Client: The target is a DUF1579 domain-containing protein from Bacteroidota.

Target sequence: MNIKKTTLILAVMTVFAASPQFSFAQADTKKPDAYTQMLDYSRPGANHELLRRITGTWKFHDVQRPFVKGTLTRKPIYNGRFYAIQIKGGKLSVPVADGKMIEEFYSSQQIEGYDNVRQKFVMTSINNHIGSDIQFQTGTYDPRTQEFTFYGESELIRGEVKKDKRILKIIDATHYSETYYEINDGKSEKVRELDNEKTGD

Starting minibinder: MNIKEKLKYLQEKKRSGELTPKEVLEEAIKWAKENGYEIELEEFDNMAAIPGARAWGEIDPKGILWVYLLKPKALYRLRIAKKS

Structure prediction before any mutation:
Amino acid sequence: MNIKKTTLILAVMTVFAASPQFSFAQADTKKPDAYTQMLDYSRPGANHELLRRITGTWKFHDVQRPFVKGTLTRKPIYNGRFYAIQIKGGKLSVPVADGKMIEEFYSSQQIEGYDNVRQKFVMTSINNHIGSDIQFQTGTYDPRTQEFTFYGESELIRGEVKKDKRILKIIDATHYSETYYEINDGKSEKVRELDNEKTGD
Amino acid sequence: MNIKEKLKYLQEKKRSGELTPKEVLEEAIKWAKENGYEIELEEFDNMAAIPGARAWGEIDPKGILWVYLLKPKALYRLRIAKKS
Repeated sequence: MNIKKTTLILAVMTVFAASPQFSFAQADTKKPDAYTQMLDYSRPGANHELLRRITGTWKFHDVQRPFVKGTLTRKPIYNGRFYAIQIKGGKLSVPVADGKMIEEFYSSQQIEGYDNVRQKFVMTSINNHIGSDIQFQTGTYDPRTQEFTFYGESELIRGEVKKDKRILKIIDATHYSETYYEINDGKSEKVRELDNEKTGD
Repeated sequence: MNIKEKLKYLQEKKRSGELTPKEVLEEAIKWAKENGYEIELEEFDNMAAIPGARAWGEIDPKGILWVYLLKPKALYRLRIAKKS
């Protein structure tokens, strides 16, 4: 005979009386008006200050192919709510037709920021080379490694969506690296690593 | 197989997936060497670091076969021409 299942005859009756604090929790529910909330979300904060750490003028080169090089500036705009990035790279040789190439120097414009509403770093990018759309990435920062990790997608040919990852690592006051990965079937493969050295404010 | 037929062959094999973009370039090099063509392979920087690999080809008015391989790190251009 197994009477243990009837042991719940010992029901512990717990009576919770209504707490005076019940009203207090309700009374502290007043929100700022919508306009105040939008302004608060629009203010630069600690995450925008992380981007300030890499403000300045930089030279960069590819680690494996050092002749692949250029310069960039990172500049706060709108009181540090966003950062404008101008990139000038090396010569591009672009095939056009019948074995002919045209040459132009690489140029890119980017905007970086932090979305307080979604709690993500954001980046957009356009360039003078390949792509018909404004590229977009979102990312996170890890203070233990001092790395920003950005993810994005591109569709350079209709129906061919490619995923990418970019890690920006702050090394010190005058050095940061950017590493680019291709993501295939959930696996990351490094495709470019750039070293950046500060040359000016 | 002549240059026109070879280009058509490579295009068909790429479309079917029987050859990857890298294999398209490798096959073109092998074929050109086996058939006595002059070849030149050049590498260009690809600053965009575009994910994936892509291959394509064309024949110019001089009858030169051009084969391209775009990789995240580089653009390769192969020139295949009859010996002068």

Consultant: Every structure here, and every gain, loss or tie, is a computed estimate rather than a measurement.

Client: Does mutating the binder's aspartate 45 to valine, aspartate 60 to tyrosine and alanine 74 to glycine weaken it?

Consultant: Yes, it is predicted to be weaker, with no reliable binding position. Asp45 forms a salt bridge with target Arg65 that valine cannot make. Asp60 touches target Asp98 and Ala74 only grazes Arg65, but any of the three mutations could contribute.

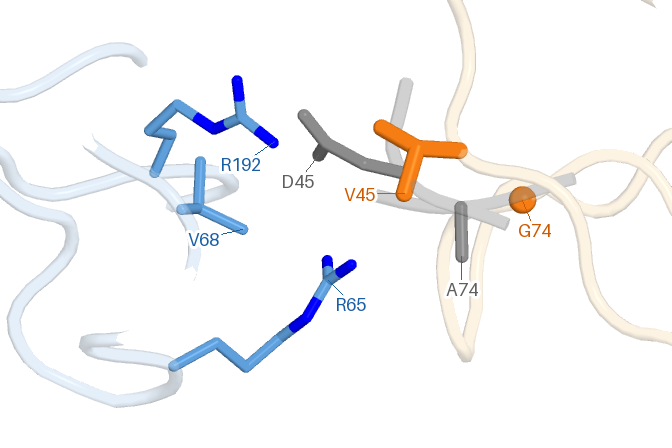
Aspartate 45 to valine and alanine 74 to glycine are overlaid on the parent pose near target Arg65, with old side chains gray, new ones orange and target residues blue. Each close-up shows one of several predicted models, with close polar atoms joined by dashes; a bond that most other predictions lack is treated as absent in the text.

Client: Is the version with asparagine 46 to glutamate, leucine 75 to serine and arginine 77 to valine a better binder?

Consultant: No, it is predicted to be poorer, and its placement is uncertain. Asn46's backbone hydrogen-bonds to target Arg192, Leu75 rests on target Pro95, and Arg77 reaches target Met101 and the Gly99 backbone. Shortening those last two probably leaves that patch less covered.

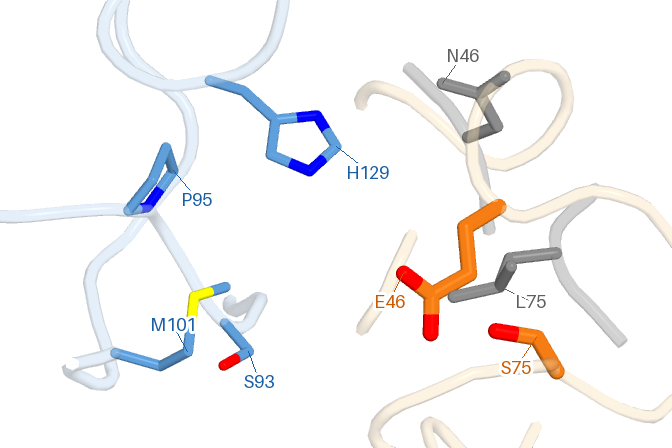
Asparagine 46 to glutamate and leucine 75 to serine appear with target Ser93, Pro95 and Met101.

Client: I need to at least match the parent sequence. Does alanine 48 to proline with proline 72 to serine clear that bar?

Consultant: No, it falls short in the prediction, without a dependable pose. Ala48 only brushes target His129, while Pro72 sits against target Val191. Serine may give up both that nonpolar contact and some loop stiffness.

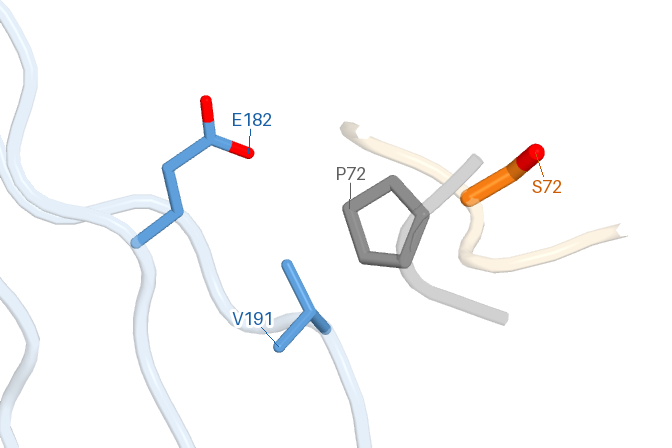
Proline 72 to serine is overlaid on the parent pose near target Glu182 and Val191.

Client: Do glutamate 43 to isoleucine, aspartate 60 to glutamate and tyrosine 68 to tryptophan weaken binding?

Consultant: Yes, predicted binding is weaker, and no clear arrangement emerges. Isoleucine cannot keep Glu43's salt bridge to target Arg65, position 60 stays acidic beside target Asp98, and tryptophan may fit target Pro95 less well than tyrosine.

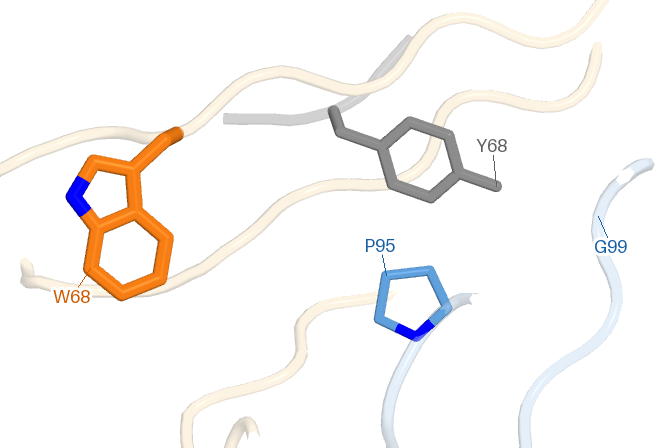
Tyrosine 68 to tryptophan is overlaid on the parent pose near target Pro95 and Gly99.

Client: Do proline 51 to tyrosine, aspartate 60 to lysine and leucine 75 to isoleucine make a better binder?

Consultant: No, a poorer one is predicted, with an unresolved pose. Lysine might seem suited to target Asp98, but the set also alters Pro51 against target Lys162 and Leu75 against target Pro95, so its own effect is hidden.

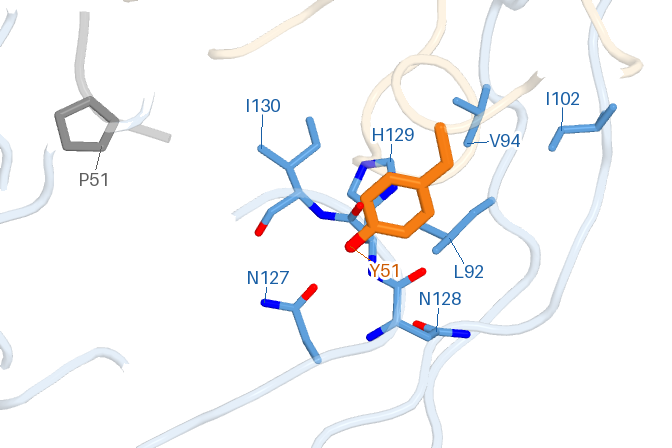
Proline 51 to tyrosine is overlaid on the parent pose near target His129 and Ile130.

Client: Does a variant with isoleucine 50 to methionine, proline 51 to aspartate and glycine 52 to tyrosine hold level with the parent sequence?

Consultant: No, it is expected to fall short, and cannot be placed reliably. In this loop, Ile50 meets target Ile130 and Leu156, and Gly52's backbone hydrogen-bonds to target Glu182. Replacing the neighboring proline and glycine may disturb the shape behind those contacts.

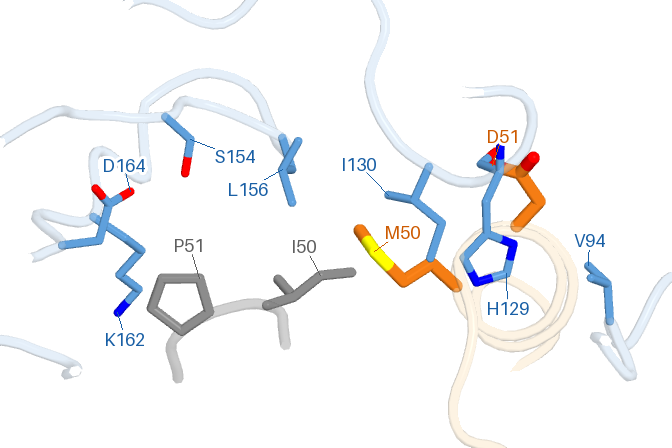
Isoleucine 50 to methionine and proline 51 to aspartate are overlaid on the parent pose near target Ile130, Leu156 and Lys162.

Client: Do phenylalanine 44 to tyrosine and arginine 54 to tyrosine make it weaker?

Consultant: No, far stronger by prediction, and this becomes the parent sequence. Both strand positions keep their partners: target Ser93 and Met101 for 44, and target Ile157 for 54. A ring may suit nonpolar Ile157 better than a flexible, charged arginine, but the contacts don't explain so large a gain or show which mutation supplies it.

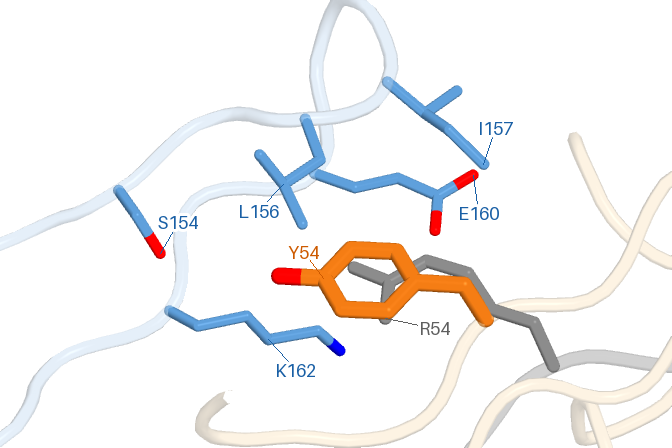
Arginine 54 to tyrosine appears with target Leu156, Ile157 and Lys162.

Client: Is alanine 49 to aspartate with aspartate 60 to serine an improvement?

Consultant: No, predicted binding is far poorer, with no trustworthy pose. Ala49 lies against target Arg192 and Asp60 against target Asp98. Although aspartate could pair with arginine, a charge may be costly in this close-fitting loop; the serine could also be responsible.

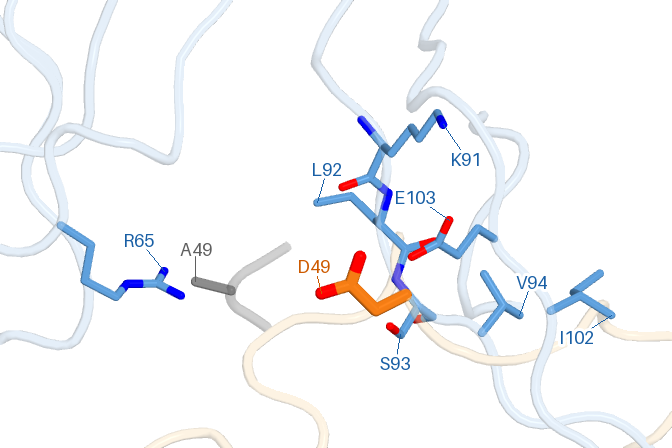
Alanine 49 to aspartate is overlaid on the parent pose near target Arg65, Leu92 and Ser93.

Client: On this parent sequence, does alanine 48 to proline with proline 72 to serine meet the bar?

Consultant: No, it is predicted to fall far short, again without a settled position. Ala48 now contacts target Tyr106, and Pro72 still meets target Val191. The two mutations remain impossible to separate.

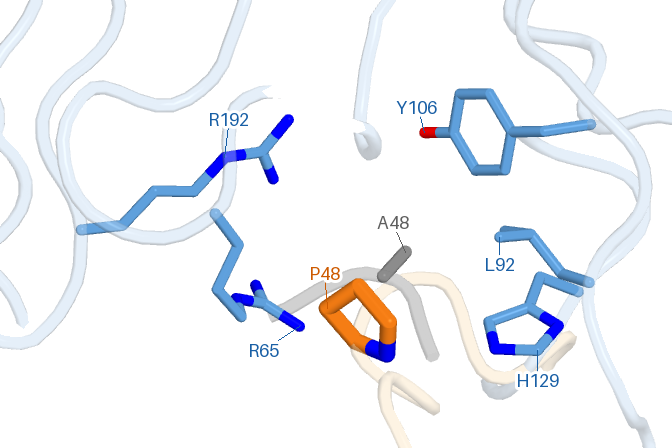
Alanine 48 to proline is overlaid on the parent pose near target Leu92, Tyr106 and His129.

Client: Do tyrosine 68 to phenylalanine and leucine 70 to methionine weaken the binder?

Consultant: Yes, greatly in the prediction, and the pose becomes uncertain. Tyr68 lies on target Pro95, while Leu70 hardly reaches target Ile130. Phenylalanine keeps the ring, so the missing hydroxyl or the methionine may matter.

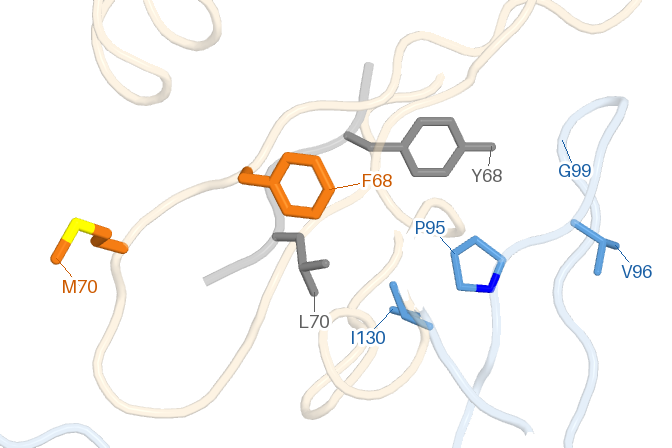
Tyrosine 68 to phenylalanine and leucine 70 to methionine are overlaid on the parent pose near target Pro95, Gly99 and Ile130.

Client: Is tyrosine 68 to asparagine alone any better than the parent sequence?

Consultant: No, it is predicted to be far poorer, with no convincing placement. Asparagine is polar but lacks the ring that covers target Pro95. Since tryptophan and phenylalanine also appear in losing variants, I infer that tyrosine's particular shape and hydroxyl suit this spot.

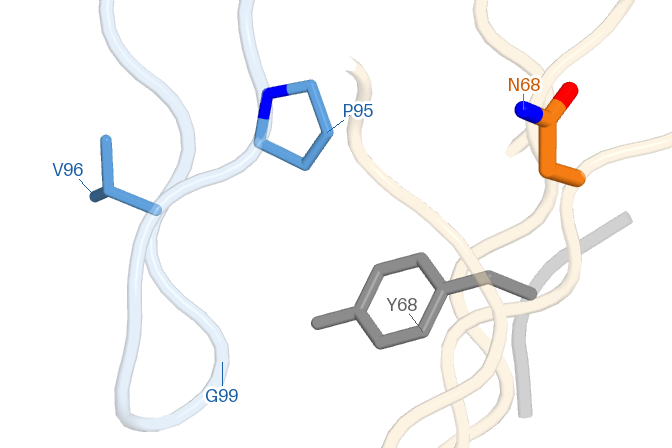
Tyrosine 68 to asparagine is overlaid on the parent pose near target Pro95, Val96 and Gly99.

Client: Do alanine 48 to proline, alanine 53 to proline and lysine 71 to threonine at least match the parent sequence?

Consultant: Yes, they are predicted to surpass it, and all three carry forward. Pro48 keeps target Tyr106 and adds Leu92. Position 53, formerly skimming target Glu182, now makes a backbone hydrogen bond to target Lys162. Neither residue at 71 has a steady contact. Binder Tyr54 gains hydrogen bonds to the target backbone at Ser154, Leu156 and Glu160, though binder Glu58 loses its packing against target Asp98.

The prolines may brace the loop. Pro48 is tolerated here, which casts suspicion on serine 72 in the earlier rounds.

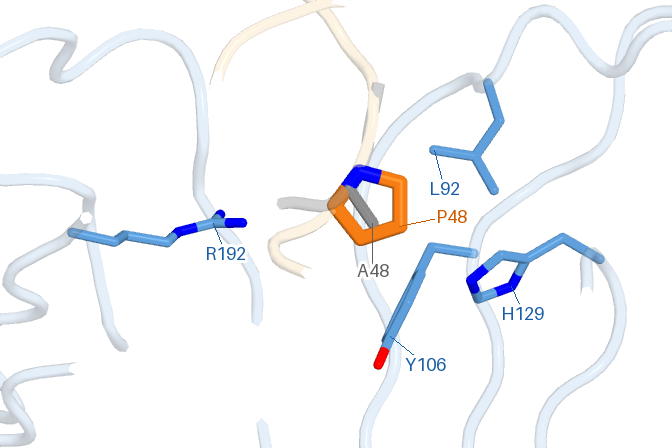
Alanine 48 to proline appears with target Leu92, Tyr106 and His129.

Client: Do aspartate 45 to leucine, tyrosine 54 to tryptophan and arginine 77 to phenylalanine weaken binding?

Consultant: Yes, predicted binding is far weaker, with no well-defined pose. Asp45 contacts target Arg65 and Phe67. Tryptophan lacks Tyr54's hydroxyl for bonding into the target's Ser154 to Glu160 stretch, and phenylalanine cannot replace Arg77's bond to the target Gly99 backbone. Losing these polar groups plausibly outweighs any added nonpolar surface.

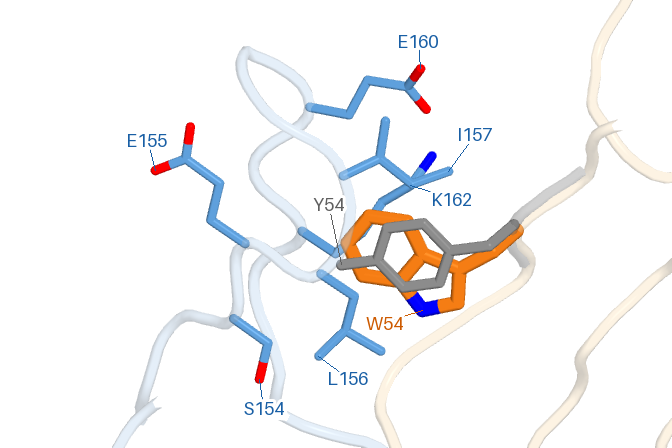
Tyrosine 54 to tryptophan appears with target Ser154, Leu156, Ile157 and Glu160.

Client: Does lysine 14 to isoleucine give a better binder?

Consultant: No, a poorer one by prediction. Lys14, on the first helix, forms a salt bridge with target Glu160, whereas isoleucine finds no steady partner. Binder Glu58 regains target Asp98, but Pro51 leaves target Asp164, and Tyr54 loses its bonds to the target's Ser154 and Leu156 backbones. The salt bridge may steady that whole edge.

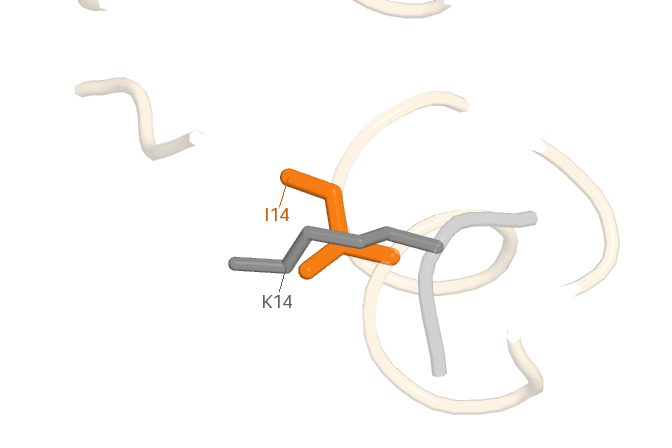
Lysine 14 to isoleucine is shown with the old binder overlaid on the new pose and no target residue near enough to draw.

Client: Does alanine 49 to proline clear the bar set by the parent sequence?

Consultant: Yes, it is predicted to exceed it, and is kept. The pose shifts, and position 49 trades target Arg192 for Tyr106 and His129, whose rings suit proline's nonpolar ring. Binder Asn46 gains hydrogen bonds with target Ser93 and Pro48 reaches target Ile130, while Tyr54 loses its bond to the target Ser154 backbone. A stiffer loop may favor this seating.

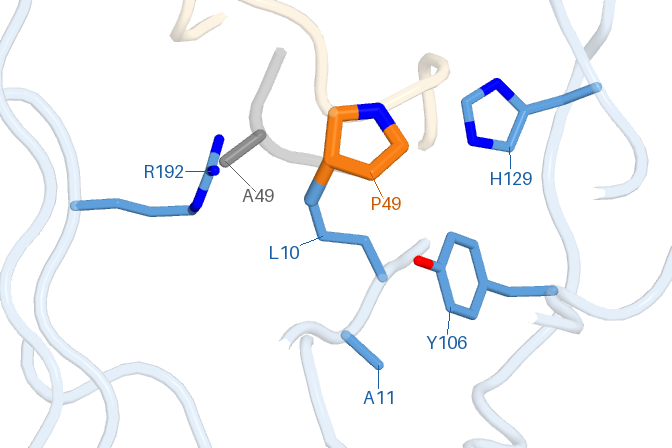
Alanine 49 to proline appears with target Tyr106, His129 and Arg192.

Client: Which design is best overall?

Consultant: This last one, predicted to bind far better than the start, with a confidently modelled interface. It carries Tyr44, Pro48, Pro49, Pro53, Tyr54 and Thr71.

Final sequence: MNIKEKLKYLQEKKRSGELTPKEVLEEAIKWAKENGYEIELEEYDNMPPIPGPYAWGEIDPKGILWVYLLTPKALYRLRIAKKS

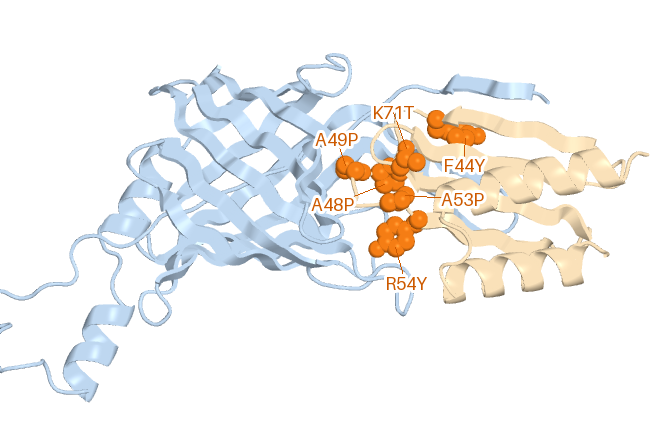
The final complex shows the target in pale blue, the binder in pale orange and side chains that differ from the start as orange spheres.

Client: What does this target want from a binder?

Consultant: The predictions favor a proline-rich loop, with binder Pro48 and Pro49 against target Tyr106, His129 and Ile130. Beside it, they favor tyrosine at 54, lying on target Leu156, Ile157 and Lys162 and bonding to the backbone, and lysine at 14 for target Glu160.

The target's Ser93 to Met101 stretch is covered by binder Tyr44, Tyr68, Leu75 and Arg77, which offer nonpolar surface along with hydrogen bonds to the target Gly99 backbone. In the final model, binder residues 41 to 46 also pair backbone to backbone with the target's N-terminal segment.

The clearest things to avoid are a small polar residue at 68 and losing the positive charge at 14. Replacing Asp45, Pro51, Asp60, Pro72, Leu75 or Arg77 is also disfavored, though only in combinations, so their individual importance is less certain.